Side-chain replacements in a minibinder against an NAD(P)H-dependent oxidoreductase

The surface covered by the binder was mostly helical, rich in alanine and leucine, and bordered by a strand. It belonged to the target, an NAD(P)H-dependent oxidoreductase from Actinomycetota, and the helical, 75-residue minibinder lay against it mainly through its second and third helices. Every complex described here was modeled, and every binding outcome was a prediction rather than a measurement.

Target sequence: MAVHTRDDHHRGVFTVCGSLGEISANRAALHVVHHTLAESAVPVVDDATLGVIPPLQPDLVDTPGDAVATFRRHIADASAVIIAAPEYAGSLAGSVKNALDWVVGSGELYEKPVGILSAGTSGGPFARQVLAQTLLWQGAHVVAQLGIPAPRTKSDASGAITDAATIEAIRAFVAAVLAATRLEPSARTLLSTQVAATVGASRSLTAPYPIEV

Starting binder sequence: GIDKEEEIEELKKKAEEKMKKYGGSPNGADVALMAILAEIVEAVVDSGKLSEKDIIELFKYAFEIYEEKKEELES

This is the structural model for those sequences.
């Protein structure tokens, strides 16, 4: 009898595209992610709610609408989450930040393995930093990160990513996410602290960006 | 069938090779690190010989060579 090497990811990966436009480098990167997951027979649920999640209303966090409830449920059900987020105005896309605001305190991200990705001119370094920071403060495990700079030079006329080195990078990123789902939470916490540090994010109270009350 | 210490040394060597091969830019170092971390975890799960303490030590090594590569790229 053969022994499975990837038992923990049978519940699948939830993918979120922070780019709401029809043409998007982040969507193109997620197509490569989806293809990679399919090759490994890993189920995927791709988010369809981000564009209709309303701005956070703190009074409604326990009685959210259907879009928020669906978003939370997909996180809860997944073995891992992959978020591909654009960098707007030197920061994380507001749609992604708002969706994550709805998950603060509800607990679906607690100890959840999350991979963060940004495709854009400079590879979204500040988007990845803000996203990692947000996830760490929600108790998620940021287990992999990837920036894809100058994505138009790595794509064909349809916008599909064709550059072999970029495809290999995305495959390595997905492999890191899947591998992390097989770690015990204590080892994943250590991994997360170090991966987040590679994009300049920390949960330390002595971090460069201390929280103001 | 190899012993634990030999497996650890081989994983460290592979990490060095990946960082040398792919780590010639800041983005490339990030990619190499992701590949190294994945290989370490897969080897541990597949072999059954390495403990959580061994995984942590291999992670520390991977991040050390990553930081060294990033410092080289900045100078």
């Amino acid at each position: 009898m053969a022994v499975h090497t990837r038992d923990d990811h049978h519940r699948g990966v939830f993918t979120v595209c922070g780019s709401l436009g029809e043409i998007s480098a982040n969507r193109a990167a997620l197509h490569v992610v989806h293809h990679t997951l399919a090759e490994s027979a890993v189920p995927v649920v791709d988010d369809a709610t981000l564009g209709v999640i309303p701005p956070l209303q703190p009074d409604l966090v326990d009685t959210p609408g259907d879009a928020v409830a669906t978003f939370r449920r997909h996180i809860a059900d997944a073995s891992a989450v992959i978020i591909a987020a654009p960098e707007y105005a030197g920061s994380l896309a507001g749609s992604v930040k708002n969706a994550l605001d709805w998950v603060v305190g509800s607990g679906e991200l607690y100890e959840k393995p999350v991979g963060i990705l940004s495709a854009g001119t400079s590879g979204g370094p500040f988007a990845r930093q803000v996203l990692a920071q947000t996830l760490l403060w929600q108790g998620a495990h940021v287990v992999a990160q990837l920036g894809i700079p100058a994505p138009r030079t790595k794509s064909d006329a349809s916008g599909a990513i064709t550059d072999a080195a970029t495809i290999e990078a995305i495959r390595a990123f997905v492999a890191a996410v899947l591998a992390a789902t097989r770690l015990e939470p204590s080892a994943r916490t250590l991994l997360s602290t170090q991966v987040a540090a590679t994009v300049g994010a920390s949960r330390s109270l002595t971090a460069p960006y201390p929280i103001e009350v | 069938g190899i012993d634990k210490e030999e497996e650890i040394e081989e994983l460290k060597k592979k990490a060095e090779e990946k960082m040398k091969k792919y780590g010639g830019s800041p983005n490339g170092a990030d990619v190499a690190l992701m590949a190294i971390l994945a290989e370490i975890v897969e080897a541990v799960v597949d072999s059954g010989k390495l403990s959580e303490k061994d995984i942590i030590e291999l992670f520390k090594y991977a991040f050390e060579i990553y930081e060294e590569k990033k410092e080289e790229l900045e100078s």

Each mutant carried one replacement in the binder and was compared with the parent sequence, meaning the best design up to that point.

1. Val41Gln was predicted to impair binding. In the binder's second helix, Val41 had rested against target Ala179 and Leu183. Glutamine kept both and reached target Ala180, hydrogen bonding to its backbone, but binder Met34 lost contact with target Ala176. A longer, polar side chain may have fitted this nonpolar patch poorly.

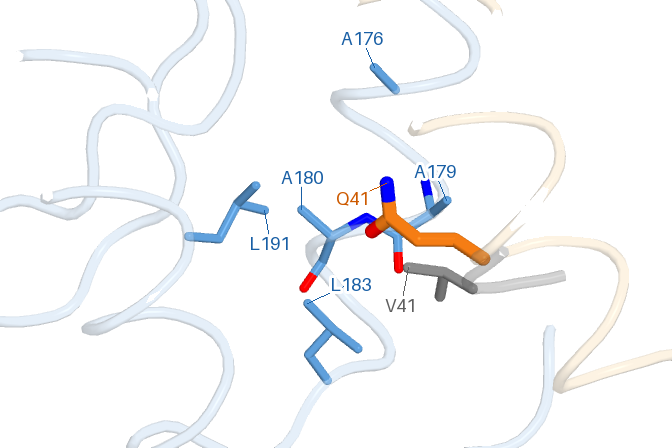
Val41Gln near target Ala179, Ala180 and Leu183, with the old side chain in gray, the new one in orange and target residues in blue. Dashes in these pictures mark polar contacts in a single prediction; some don't hold up in repeat predictions, and the text doesn't count them.

2. Val41Phe was disfavored by the calculation. The ring added target Ala180 and Leu191 to valine's contacts, while binder Met34 again came away from target Ala176. Since polar and nonpolar replacements both fared badly, size was the likelier problem, and valine stayed.

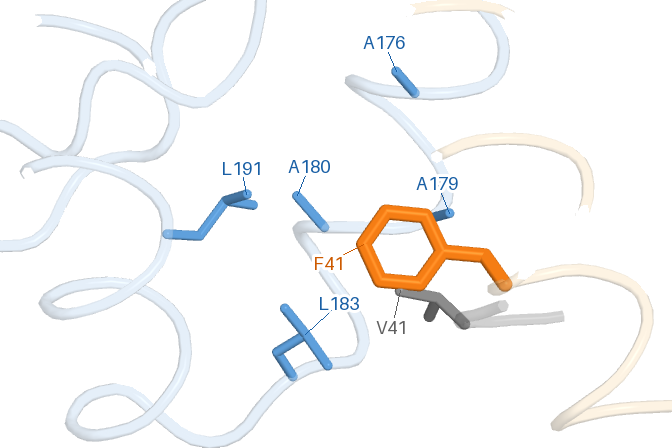
Val41Phe with target Ala179, Ala180, Leu183 and Leu191.

3. Phe63Leu was predicted to impair binding severely. From the binder's third helix, Phe63 had lain across target Gln194, Val195 and Thr198, whereas leucine only grazed Gln194 and Thr198. Binder Glu52 also lost its hydrogen bond to target Ser186. Leucine apparently lacked the reach and broad face of the ring.

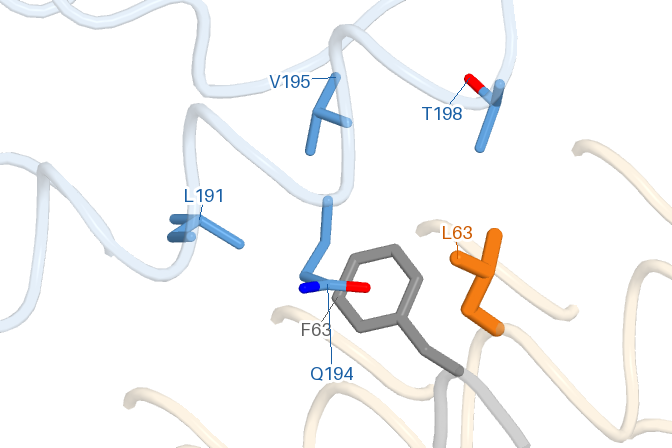
Phe63Leu with target Leu191, Gln194, Val195 and Thr198.

4. Met34Leu made little difference to predicted binding. Methionine, in the second helix, had touched target Ala144 and Ala176; leucine kept Ala176 and exchanged Ala144 for Ala172 and Phe173. One set of nonpolar contacts seemed as good as the other, and the parent sequence was retained.

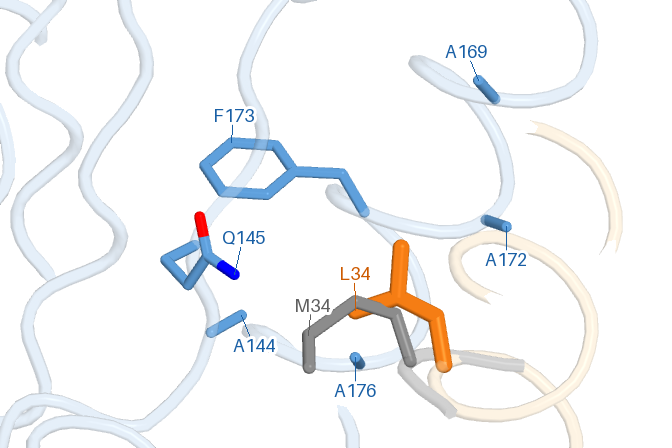
Met34Leu with target Ala144, Ala172, Phe173 and Ala176.

5. Met34Asn was favored by the calculation and became the parent sequence. Asparagine met target Ala172 and Phe173, as leucine had, but also hydrogen bonded to the backbone of Gln145 in the target's strand. Elsewhere, binder Asp30 gained a salt bridge with target Arg128. The comparison with leucine suggested that the benefit came from polar interactions, a short amide being well suited to pairing with exposed backbone.

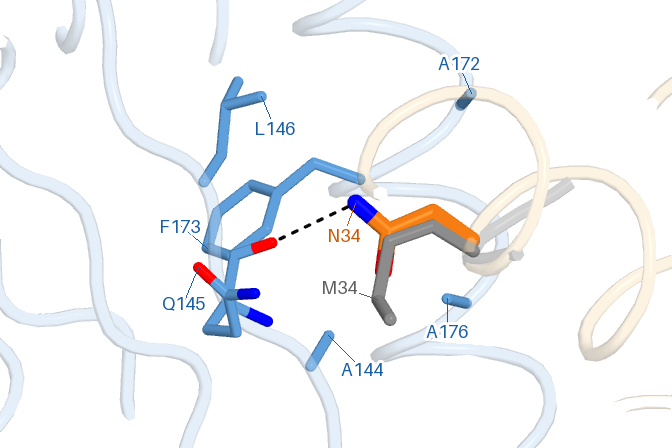
Met34Asn with target Gln145, Ala172, Phe173 and Ala176.

6. Glu42Asn was predicted to improve binding and was carried forward alongside Asn34. Glutamate, in the second helix, had hardly reached target Ala179 and Arg182. Asparagine settled against Ala179 and hydrogen bonded to Arg182, so a closer fit probably mattered more than a charge opposite to the arginine's. The gain came even though binder Asp30 lost its links to target Arg128 and Gln145.

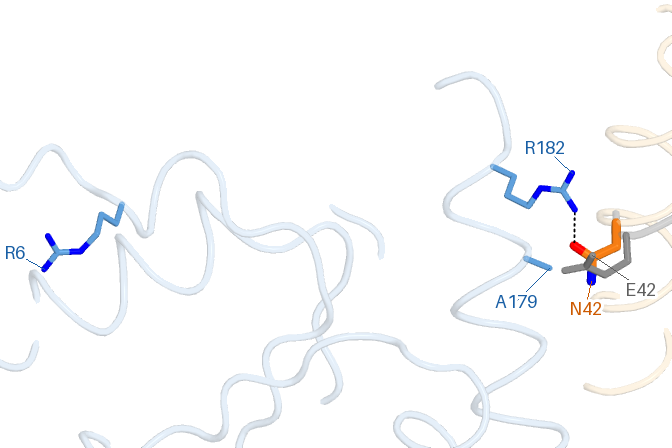
Glu42Asn with target Ala179 and Arg182.

7. Tyr22Arg was neither favored nor disfavored by the calculation. Tyr22, in the binder's first helix, had leaned on target Glu168 and hydrogen bonded to it. Arginine formed no salt bridge with that glutamate and merely brushed target Ala172, which suggested that the tyrosine's contacts were dispensable.

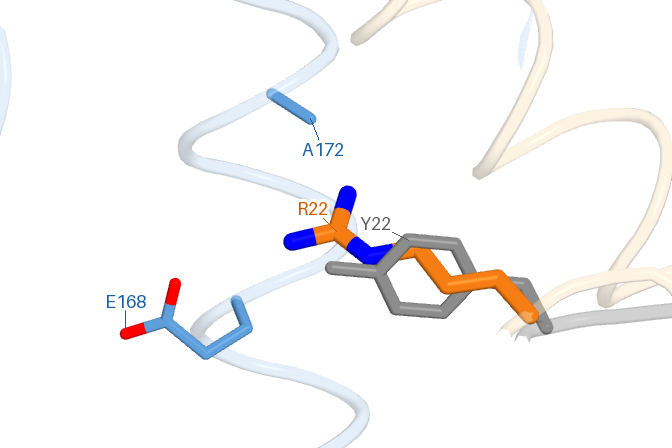
Tyr22Arg with target Glu168 and Ala172.

8. Val31Ala left predicted binding about where it was. Alanine still touched target Ala169 from the second helix, as valine had, although binder Tyr22 let go of target Glu168. A methyl group appeared sufficient here, but offered no reason to change the parent sequence.

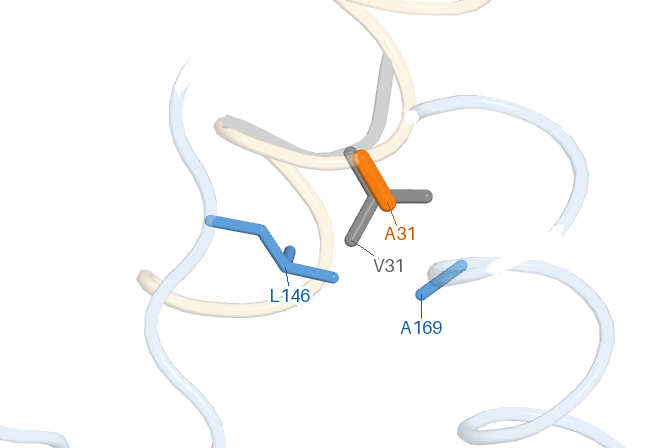
Val31Ala with target Leu146 and Ala169.

9. With Val41Tyr, the calculation disfavored the mutant. Like phenylalanine, tyrosine extended valine's contacts to target Ala180 and Leu191. Binder Asn42 lost its hold on target Ala179, while binder Asn27 picked up target Pro149. The result reinforced the inference that a large side chain here disturbed the fit of its neighbors.

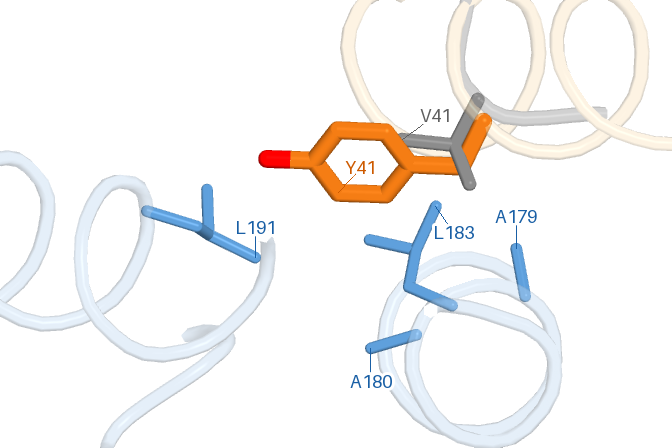
Val41Tyr with target Ala179, Ala180, Leu183 and Leu191.

10. Ala38Tyr was predicted to impair binding and was dropped. Ala38, in the second helix, had sat against target Ala175 and Ala176. Tyrosine kept Ala175 but traded Ala176 for Ala179, which binder Asn42 no longer touched, and binder Tyr22 parted from target Glu168. Where alanine faced alanine, the helices probably ran too close for a ring.

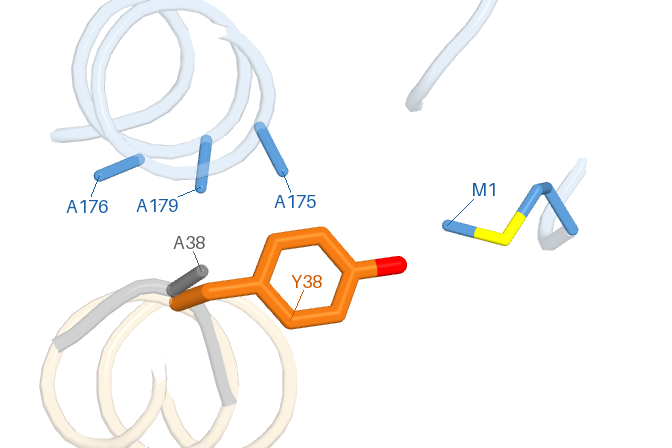
Ala38Tyr with target Ala175, Ala176 and Ala179.

11. Asn27Leu had no clear effect on predicted binding. In a binder loop, Asn27 had hydrogen bonded to the backbone of target Gly147; leucine lay against target Ala169 instead. Among other shifts, binder Phe59 gained target Leu183 and binder Ala38 lost target Ala176. The gains and losses may have balanced, and asparagine stayed.

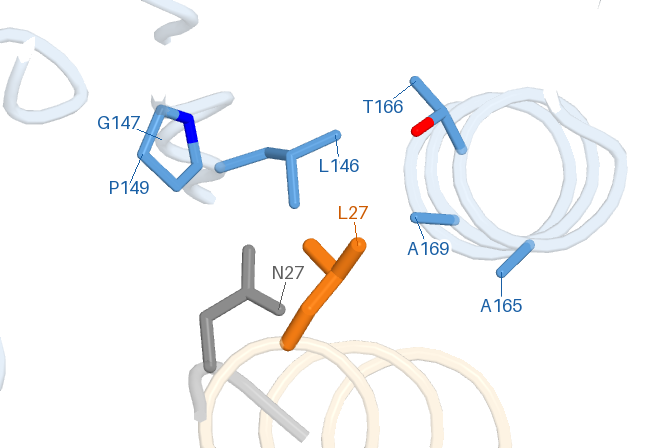
Asn27Leu with target Gly147, Pro149 and Ala169.

12. The calculation was indifferent to Val45Ala. Both side chains touched target Arg182 from the second helix, so valine's extra carbons seemed to add little. New contacts of binder Glu52 with target Ala187 and binder Phe59 with target Leu183 brought no net advantage.

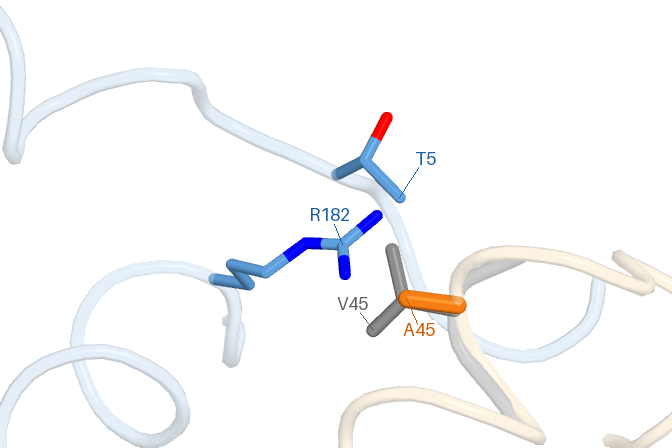
Val45Ala with target Thr5 and Arg182.

13. Glu52His was predicted to bind much like the parent sequence. Glu52, in the third helix, had hydrogen bonded to target Ser186, whereas histidine rested on target Ala187. The hydrogen bond was apparently replaceable, perhaps because water could satisfy the serine about as well.

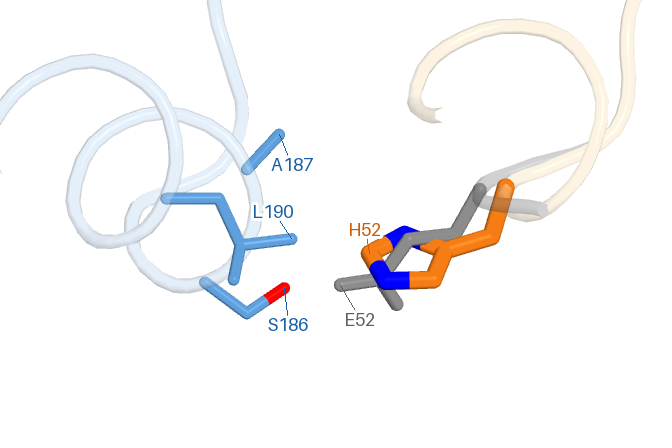
Glu52His with target Ser186, Ala187 and Leu190.

14. Glu52Leu was likewise neutral in the calculation. Leucine also gave up the bond to target Ser186 for contact with Ala187. With acidic, aromatic and aliphatic side chains faring alike, the position looked permissive, and glutamate was kept.

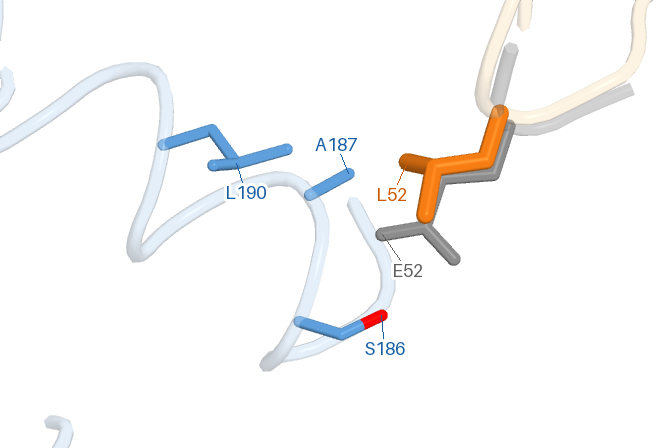
Glu52Leu with target Ser186, Ala187 and Leu190.

15. Val31Phe produced no appreciable change in predicted binding. The ring spread beyond valine's partner, target Ala169, onto Glu168 and Ala172, while binder Tyr22 lost Glu168. Taken with the alanine mutant, this suggested a roomy spot where added contact earned little.

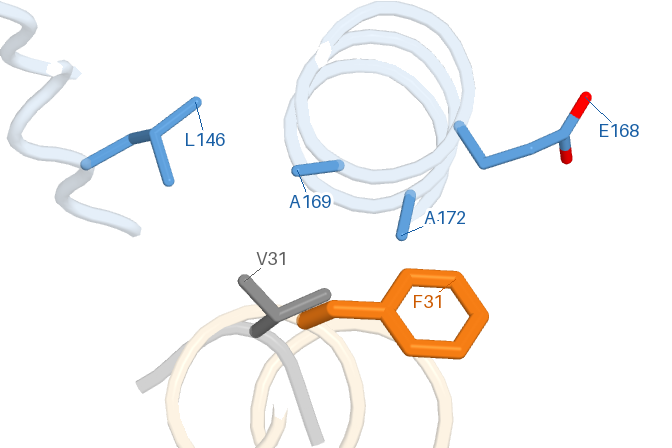
Val31Phe with target Glu168, Ala169 and Ala172.

16. Tyr66Ser was predicted neither to improve nor to impair binding. Tyr66, in the third helix, had covered target Thr198, while serine made no lasting contact with the target. Either the ring contributed little, or gains elsewhere made up for it, including a hydrogen bond from binder Asp30 to target Gln145.

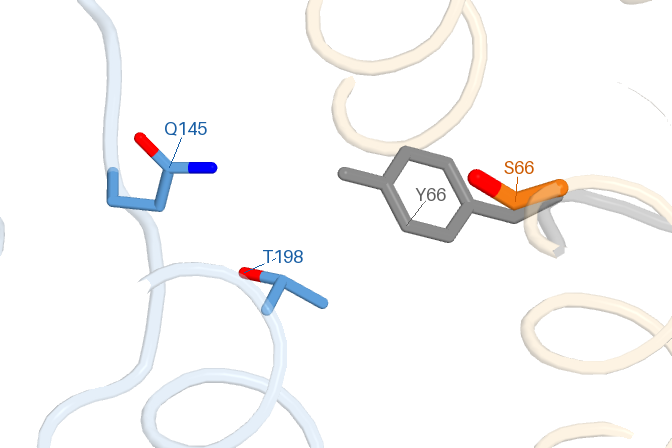
Tyr66Ser with target Gln145 and Thr198.

17. Phe63Gly was strongly disfavored by the calculation. In this parent sequence the ring spanned target Leu191, Gln194, Val195 and Thr198, and glycine held none of them. Binder Ala38 and Tyr22 also lost contacts, and new ones with target Leu183 and Leu190 did not compensate. Glycine can destabilize a helix, but the similar result with leucine pointed to the missing ring as the main cause.

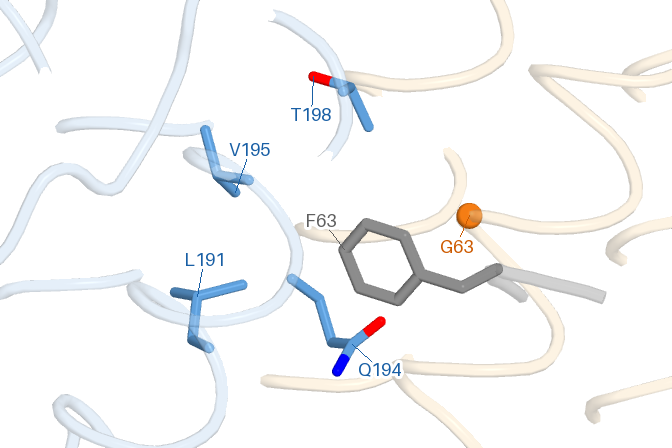
Phe63Gly with target Leu191, Gln194, Val195 and Thr198.

18. Ile56Val came out about level with the parent sequence in predicted binding and was not adopted. Isoleucine, in the third helix, had pressed against target Leu190, which the shorter valine only skimmed. Close contact there seemed to matter little.

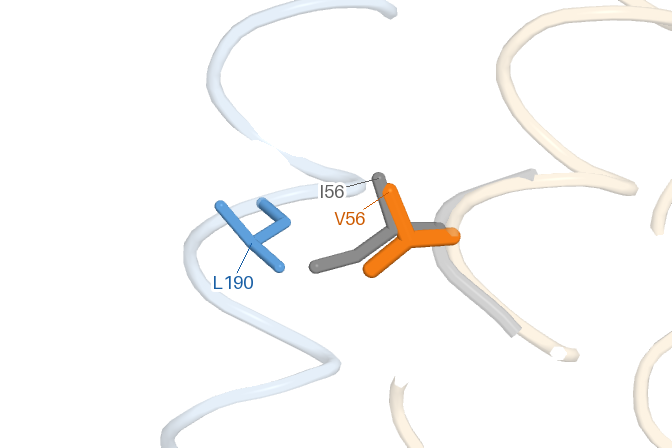
Ile56Val with target Leu190.

The best design overall combined Met34Asn and Glu42Asn. The calculation favored it over the starting binder by a large margin, and its interface was predicted with confidence.

Final binder sequence: GIDKEEEIEELKKKAEEKMKKYGGSPNGADVALNAILAEIVNAVVDSGKLSEKDIIELFKYAFEIYEEKKEELES

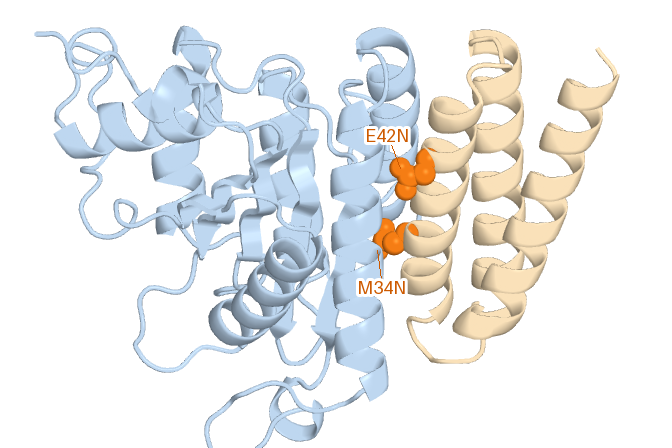
The whole final complex, with the target in pale blue, the binder in pale orange and the side chains that differ from the start as orange spheres.

Taken together, the predictions favored a large aromatic side chain at binder position 63, lying across target Leu191, Gln194, Val195 and Thr198. They favored compact nonpolar residues, Ala38 and Val41, opposite the target's Ala175, Ala176, Ala179 and Leu183. On either side of these they preferred short amides, with binder Asn34 bonding to the backbone of target Gln145 and binder Asn42 to target Arg182. Binder Leu37 and Phe59 lay against target Leu191, and binder Asp46 formed a salt bridge with target Arg182, but none of these was varied.

Binder positions 22, 27, 31, 45, 52, 56 and 66 tolerated the single replacements tried without a predicted gain. The changes to avoid, by these calculations, were enlarging position 38 or 41, even when that added contacts, and above all shrinking Phe63.